# Designing a minibinder for a Flavobacteriales outer membrane protein

The target is a Protochlamydia outer membrane protein domain-containing protein from Flavobacteriales.

Target sequence: MIMNKWPLLLLLSFLSSLANAQEKERQSYIIPYVGWNQEKLNWNIAGNENGQYPNVLSELKWQQLRGPEMGIISAVSISSRFQVRWNFSYQAITSGTVNDTDYAGDNRALKTAEFNLQADKGYTIKTRLELSYLLWTNQTFSFRPHAGYFGSYQKLYMLDGDTPLIPGKELKSTYKPEWHGAVLGLETNFKKENWNVNLDISGMYFPQYSATANWNLREELRRPVSFEHRSKGKGFDTGLRIGYQLGQRIQPFISARYTQIEAGKGTDKLYMANGDIYKSRLNEVNSSSISFGIGVKILF

Starting binder sequence: DPDYETVEKMAKMIAIRSGIPYDLVKLREEGDKAYYDAIFYNQNGEPNVVRYEAYKDKNGKLKARQIARSPDGIHFEYLPQ

This is the structural model for those sequences.
């Protein structure tokens, strides 16, 4: 992929201009990075709106969703202690699988269908917009609480493998979850000589989880929206970055980040092509990811 | 038949979500309760049976619940109530 460098150059120029207005030099930064991500997501629904008969009617598991990640972490100092931070990442999915299992009896009994399919397309986009505050610092440590908005947008696929599930038909079902909410976290940096170890721990609350699905597995379902889920959720995120300062402006680094988010009991609506609507309980959604990255912190 | 319709609503959700046909068979009535079997055919064509009890709740509303299940339509496992 050929990257268009004009938007990046404009962003760097803008951020550099803002940083030059600061009383303290080189507190602002931009962090371009690339990496590799693995994630999973699963959900299940019940037979009725009360979560009964069966308690699990249908269960979807996307597993081993892997692919390259690219992103930008940026911070602009607006005073000696406050920064505005914006983080953005794009994670392509280039491998992975999905299991779709249906049950007629309680406690996952009486499997009526099970499909093991490919999920080697799609993406996850994550963004944060936050305010951070330098609570305390000395020559070795810094402590920065931070808070703001966290959002995630995904498109997950259920696809044929080498042999089509339905002869003559291309399976191309999608599930598009969205997570929107608040984040509160703490960033600690340890500095010794030119080494920097940065640890970040964040908690998240999602007032609304939502997802829509385009489910071409079954012709009797309405499209482009075959079913939708709504719930509330919570999560946490932790990140580690180990970098080495080269001169005054450049810090190459390696990183790891783990995110775990979940949604609780909510609603499932199934839309039929004939206009009928069926409702049940969304029992839960669980998602986690781990990523590893390399990049460069550029101070300005 | 309101008992039938109540049980069919529950069985239909299973059938609709799984994309499979079902049969609904009335077994008997005992007092103010009625019993039904929903027969779901899995992807191998094998019958999977869920037994439902239709009843009225404490407010007089018509309800249904799963009381037993069978992977062959012959040997039933009854659920705790």

Every structure and binding effect described here is computed, not measured.

## The binder's helix and its neighbors

The first mutant is Ile14Phe+Ile16Leu. In the binder's helix, Ile14 rests against target Pro54, Leu57 and Ala104, while Ile16 touches target Met272 and Tyr278 and makes a backbone hydrogen bond to Arg218. Versus the starting design, our running best, this variant is predicted to be a far weaker binder. It has no reliable modelled placement on the target. Phenylalanine may be too bulky, but either swap could be responsible.

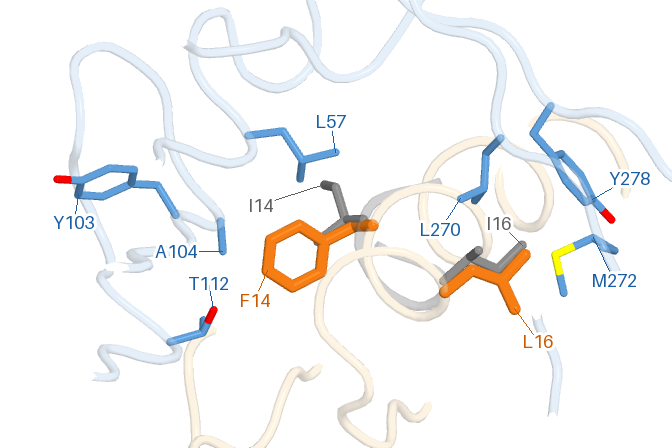
Ile14Phe+Ile16Leu near target Leu57, Ala104, Met272 and Tyr278, with old side chains gray, new ones orange and target residues blue. Dashes in these pictures mark polar contacts in a single prediction; the text goes by what most predictions agree on, which may be fewer bonds.

Next comes Ser18Tyr+Gln43His. Binder Ser18 hydrogen-bonds to target Asp102 and Thr112. Binder Gln43, in a loop, pairs backbones with target Thr112, touches Ala113 and hydrogen-bonds to the Glu114 backbone. The predicted verdict is strongly destabilizing for binding. No convincing complex emerges. A tyrosine ring may not fit where serine did, though histidine could share the blame.

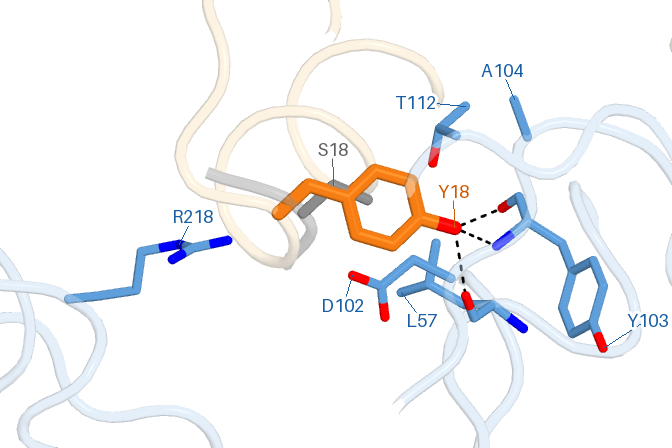
Ser18Tyr beside target Asp102 and Thr112.

In Gly19Leu+Arg69Phe, the binder gives up a loop glycine that grazes target Arg218 and Glu220, and a fourth-strand arginine that hydrogen-bonds to the target's Asp106 backbone and touches Ala109 and Leu110. Predicted target binding is preserved. Leucine reaches target Leu217 and Arg218, while phenylalanine lies against Gly105, Asp106 and Leu110. New packing may offset the lost hydrogen bond. Neither swap is kept.

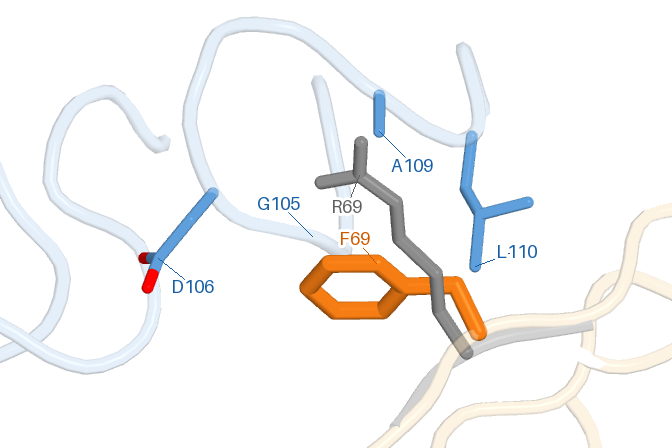
Arg69Phe with target Gly105, Asp106, Ala109 and Leu110.

Phe40Ala removes a ring on the binder's second strand that leans on target Ala104. This is expected to make a much poorer binder than the running best. The mutant cannot be placed with confidence, suggesting that the ring supplies important nonpolar contact, supports the binder's fold, or both.

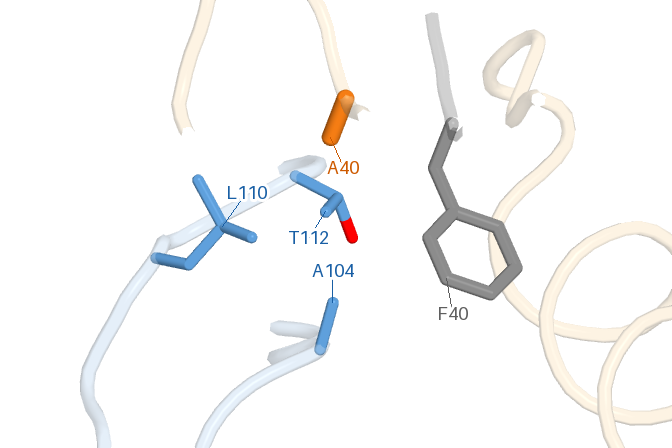
Phe40Ala near target Ala104, Leu110 and Thr112.

## The fourth strand and target Tyr53

Gln66Phe+Leu79Lys changes a binder glutamine that touches target Tyr53 and hydrogen-bonds to its backbone, plus a loop leucine that just brushes target Asp106. So, against the running best, the variant is predicted to bind far more weakly. Its position on the target is uncertain, leaving no contacts to tell us whether the rigid ring or the added charge is at fault.

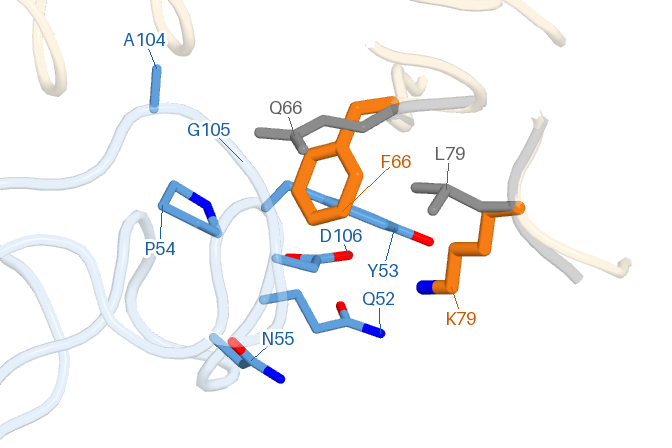
Gln66Phe+Leu79Lys laid onto the earlier design's pose, near target Tyr53, Pro54 and Asp106.

Gly19Asp+Arg65His alters the binder glycine near target Arg218 and Glu220, along with an arginine lying against target Tyr53. The variant is predicted to bind about as strongly as the running best. Aspartate meets target Arg218 but sits near the like charge of Glu220, so attraction and repulsion may cancel. Histidine keeps the Tyr53 contact, while binder Ile14 loses target Leu57. The starting design stays.

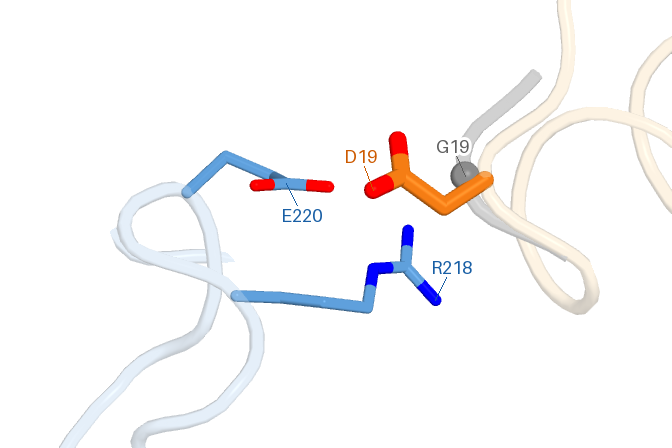
Gly19Asp beside target Arg218 and Glu220.

Arg65Trp changes only that binder arginine against target Tyr53. Versus the running best, this variant is predicted to be the stronger binder, and it is carried forward. Tryptophan touches the same tyrosine. Its broad ring may cover it better in this setting, though no new partner explains the gain.

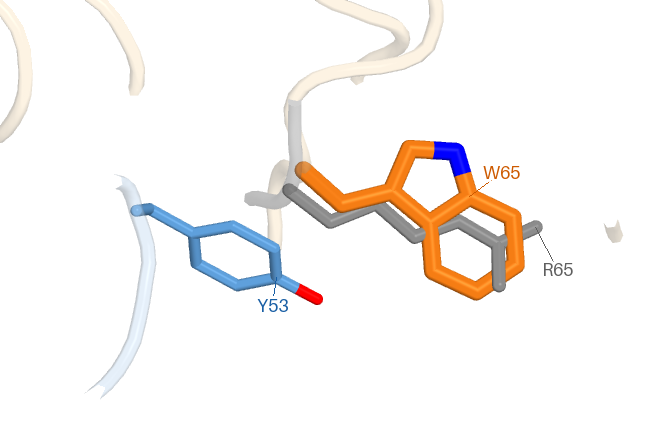
Arg65Trp beside target Tyr53.

## Around target Thr112 and Asp102

Asn42Gln lengthens by one carbon a binder side chain that rests on target Thr112. The computed verdict is destabilizing for binding. Glutamine only skims target Lys111, and binder Gln43 loses its hydrogen bonds to the target backbone, although binder Ser18 gains one to Thr112. The extra length may nudge the neighboring loop out of register.

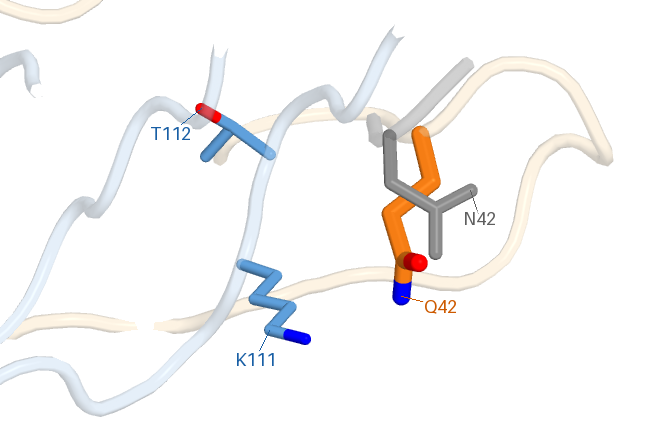
Asn42Gln near target Lys111 and Thr112.

Ser18Trp replaces the helix serine, which in the running best sits against target Asp102. Predicted target binding is greatly diminished. Tryptophan touches target Leu57, Asp102, Tyr103, Ala104 and Thr112, but binder Trp65 and Gln66 both leave target Tyr53. Gln66 also trades a hydrogen bond to the target's Ala104 backbone for contact with Gly105. A large ring here probably wedges the partners apart, which would fit the tyrosine mutant too.

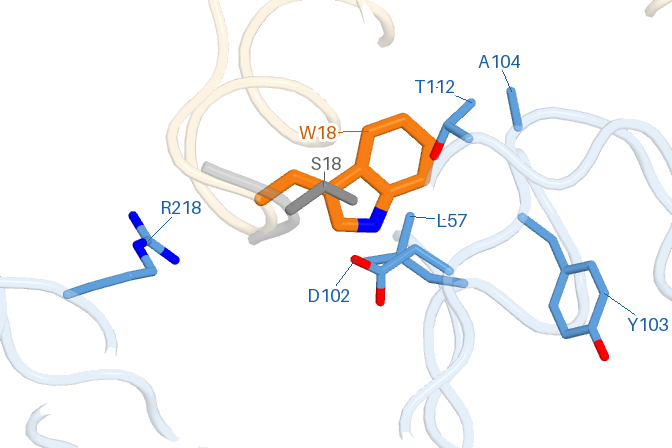
Ser18Trp among target Leu57, Asp102, Tyr103, Ala104 and Thr112.

## Along the fourth strand

Gln66Met+Pro71Asp changes binder Gln66, which now touches target Tyr53 and hydrogen-bonds to the Ala104 backbone, and binder Pro71, which rests on target Leu110. The pair is expected to make a poorer binder than the running best. Methionine contacts target Tyr53 and Pro54 without that hydrogen bond, and aspartate hardly reaches Leu110. The lost bond or the new negative charge could be costly, but this mutant cannot separate them.

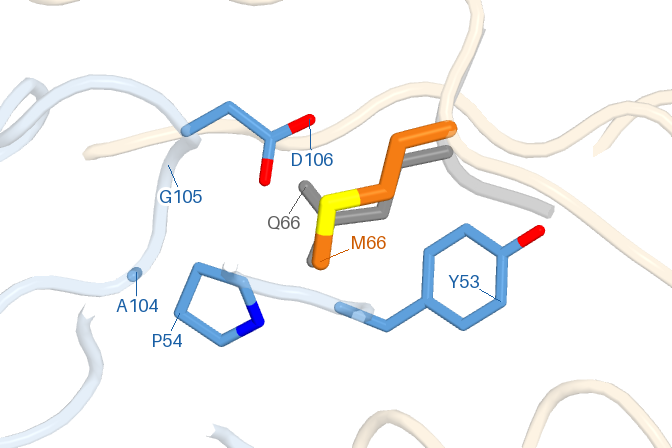
Gln66Met near target Tyr53, Pro54 and Ala104.

Arg69Gln replaces the binder arginine that hydrogen-bonds to the target's Asp106 backbone and touches Ala109 and Leu110. Set against the running best, the variant is predicted to bind tighter, and the swap joins Trp65. Glutamine keeps that hydrogen bond and nestles against target Gly105 and Leu110, though binder Gln66 loses its bond to Ala104. A shorter, neutral side chain that still donates a hydrogen bond, as phenylalanine cannot, may suit this target loop.

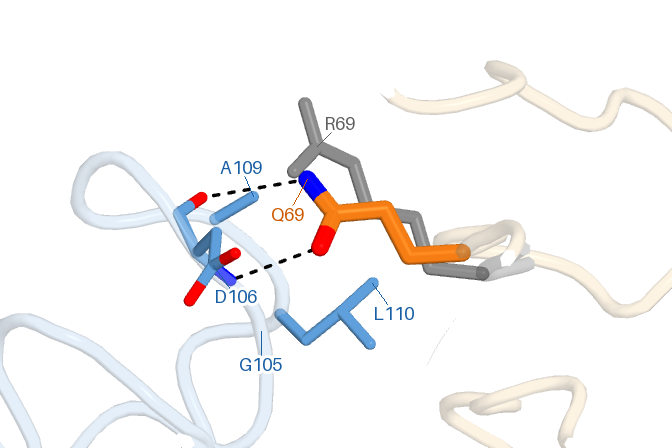
Arg69Gln with target Gly105, Asp106, Ala109 and Leu110.

Trp65Arg+Gln66Met restores the original arginine and puts methionine beside it. In the running best, binder Trp65 now only grazes target Tyr53, while Gln66 lies against it. The variant is predicted to bind more strongly, and both swaps are kept. Arg65 and Met66 each contact the tyrosine. With glutamine's hydrogen bond already gone, flexible, nonpolar methionine may offer packing at little cost, but neither swap can claim the gain alone.

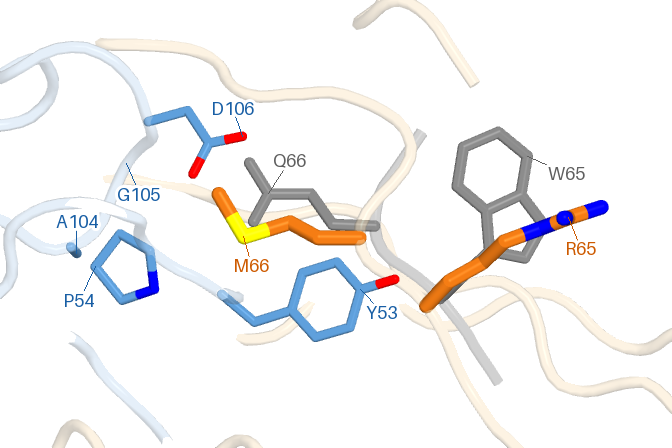
Trp65Arg+Gln66Met near target Tyr53 and Pro54.

## Across the helix and sheet

Ile16Val+Pro71Lys shortens the helix residue touching target Met272, Tyr278 and Arg218, and replaces the binder proline on target Leu110. Versus the running best, this is predicted to be an equally good binder, and it is not adopted. Valine retains isoleucine's contacts, while lysine scarcely meets Leu110. Binder Arg17 picks up target Ile45 and Phe227, and binder Met66 adds target Pro54, perhaps compensating.

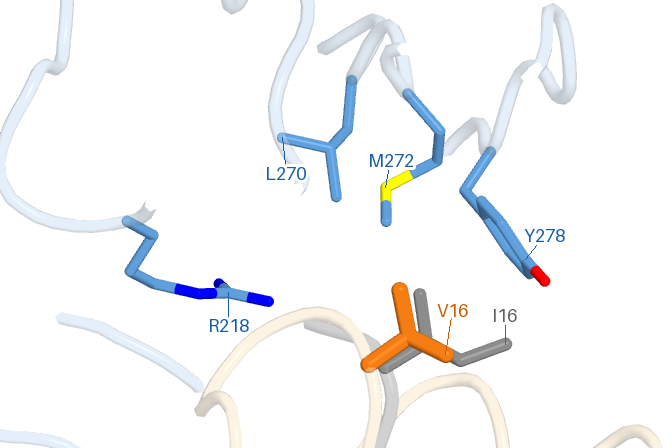
Ile16Val with target Arg218, Leu270, Met272 and Tyr278.

Ala11Val enlarges a binder helix residue with no consistent target contact. The predicted verdict is neutral for binding. Valine finds no steady partner either, which probably explains the indifference, and alanine stays.

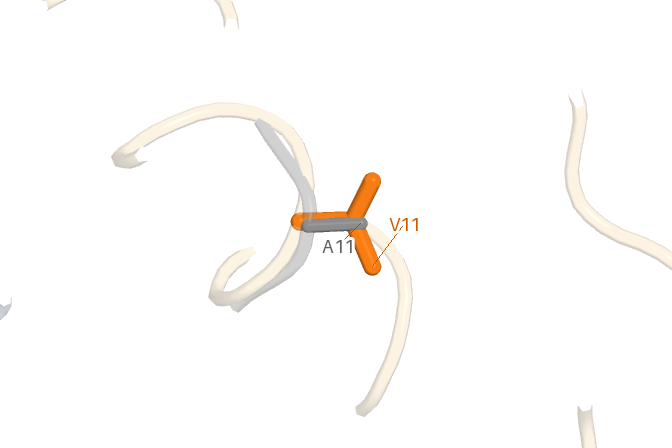
Ala11Val, with no target residue close enough to draw.

Val49Ser puts a hydroxyl on the binder's third strand, where valine only brushes target Leu110. Modelled target binding is preserved. Serine is just as peripheral, so this side chain seems to contribute little. The running best is unchanged.

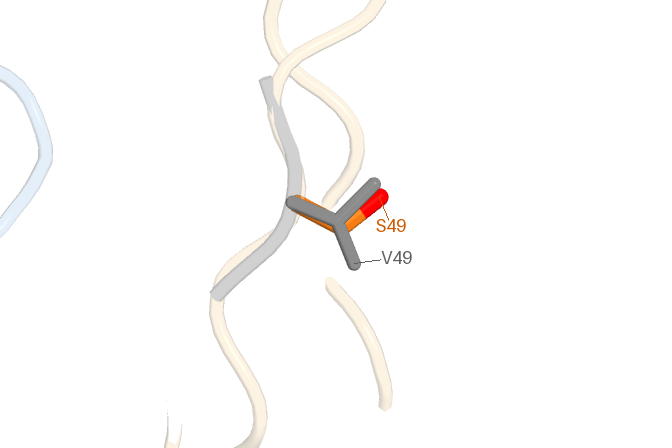
Val49Ser, with no target residue within drawing range.

Ile14Trp+Gln43Thr changes the binder isoleucine against target Pro54, Leu57 and Ala104, and the loop glutamine running along target Thr112, Ala113 and Glu114. Together they are expected to make a far poorer binder. Tryptophan adds contacts with target Tyr103 and Thr112 and a hydrogen bond to the Tyr103 backbone, and binder Asn48 also reaches Thr112. Threonine keeps the backbone pairing but loses the bond to target Glu114. The contacts do not readily explain so large a drop, though crowding at position 14 would fit the phenylalanine mutant as well.

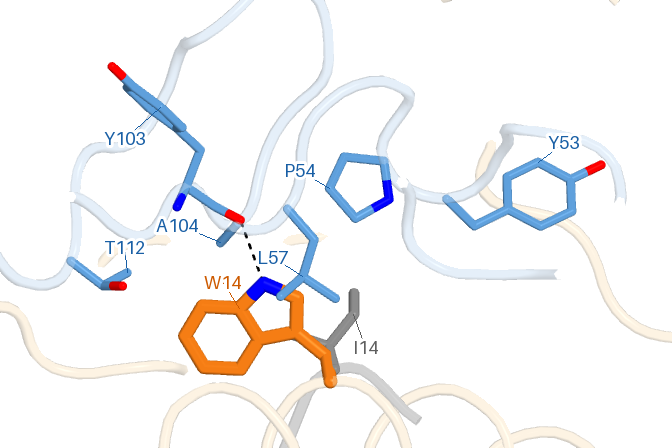
Ile14Trp among target Pro54, Leu57, Tyr103, Ala104 and Thr112.

Gln43Ser+Asn48Ile changes the same loop glutamine and a binder asparagine that touches target Leu110. Side by side, variant and running best are predicted to bind about the same, so neither swap is kept. Serine loses the loop's hydrogen bonds and merely skims target Thr112, while isoleucine stays on Leu110. Gains elsewhere may compensate: binder Arg17 meets target Ile45, binder Met66 meets Pro54, and binder Ser18 hydrogen-bonds to Thr112.

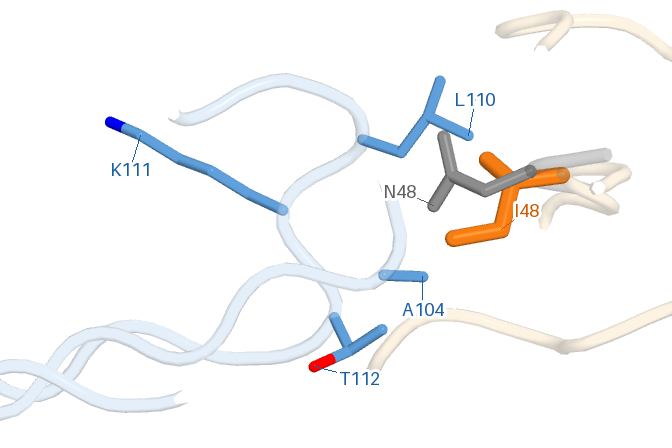
Asn48Ile near target Leu110, Lys111 and Thr112.

## The whole interface

The overall best design carries Gln66Met+Arg69Gln, with position 65 back at arginine, and is predicted to bind far better than the start.

Final binder sequence: DPDYETVEKMAKMIAIRSGIPYDLVKLREEGDKAYYDAIFYNQNGEPNVVRYEAYKDKNGKLKARMIAQSPDGIHFEYLPQ

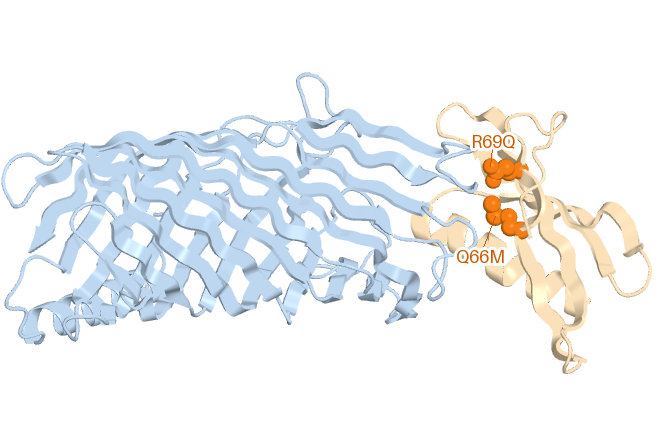
The final complex, with the target pale blue, the binder pale orange and side chains that differ from the start as orange spheres.

The predictions favor a binder whose helix lays nonpolar side chains on the target: Met10 on Tyr53, Met13 and Ile16 on Tyr278, and Ile14 on Pro54, Leu57 and Ala104. Valine also appears acceptable at 16. Binder Arg17, never swapped, forms a salt bridge with target Asp268. Near target Asp102, Ala104 and Thr112, the favored binder residues are a small serine at 18, phenylalanine at 40 and asparagine at 42. Binder Gln43 hydrogen-bonds to the target backbone, though one mutant loses those bonds at no net predicted cost.

On the fourth strand, the predictions favor a neutral hydrogen-bond donor at 69 for the target's Asp106 backbone, and Arg65 with Met66 against target Tyr53. Positions 65 and 66 are best judged together with their neighbors, since methionine appears in both a gain and a loss. The predictions argue against trimming Phe40, lengthening Asn42, and placing large rings at 18 or, less certainly, at 14 and 66, even when a ring touches more of the target.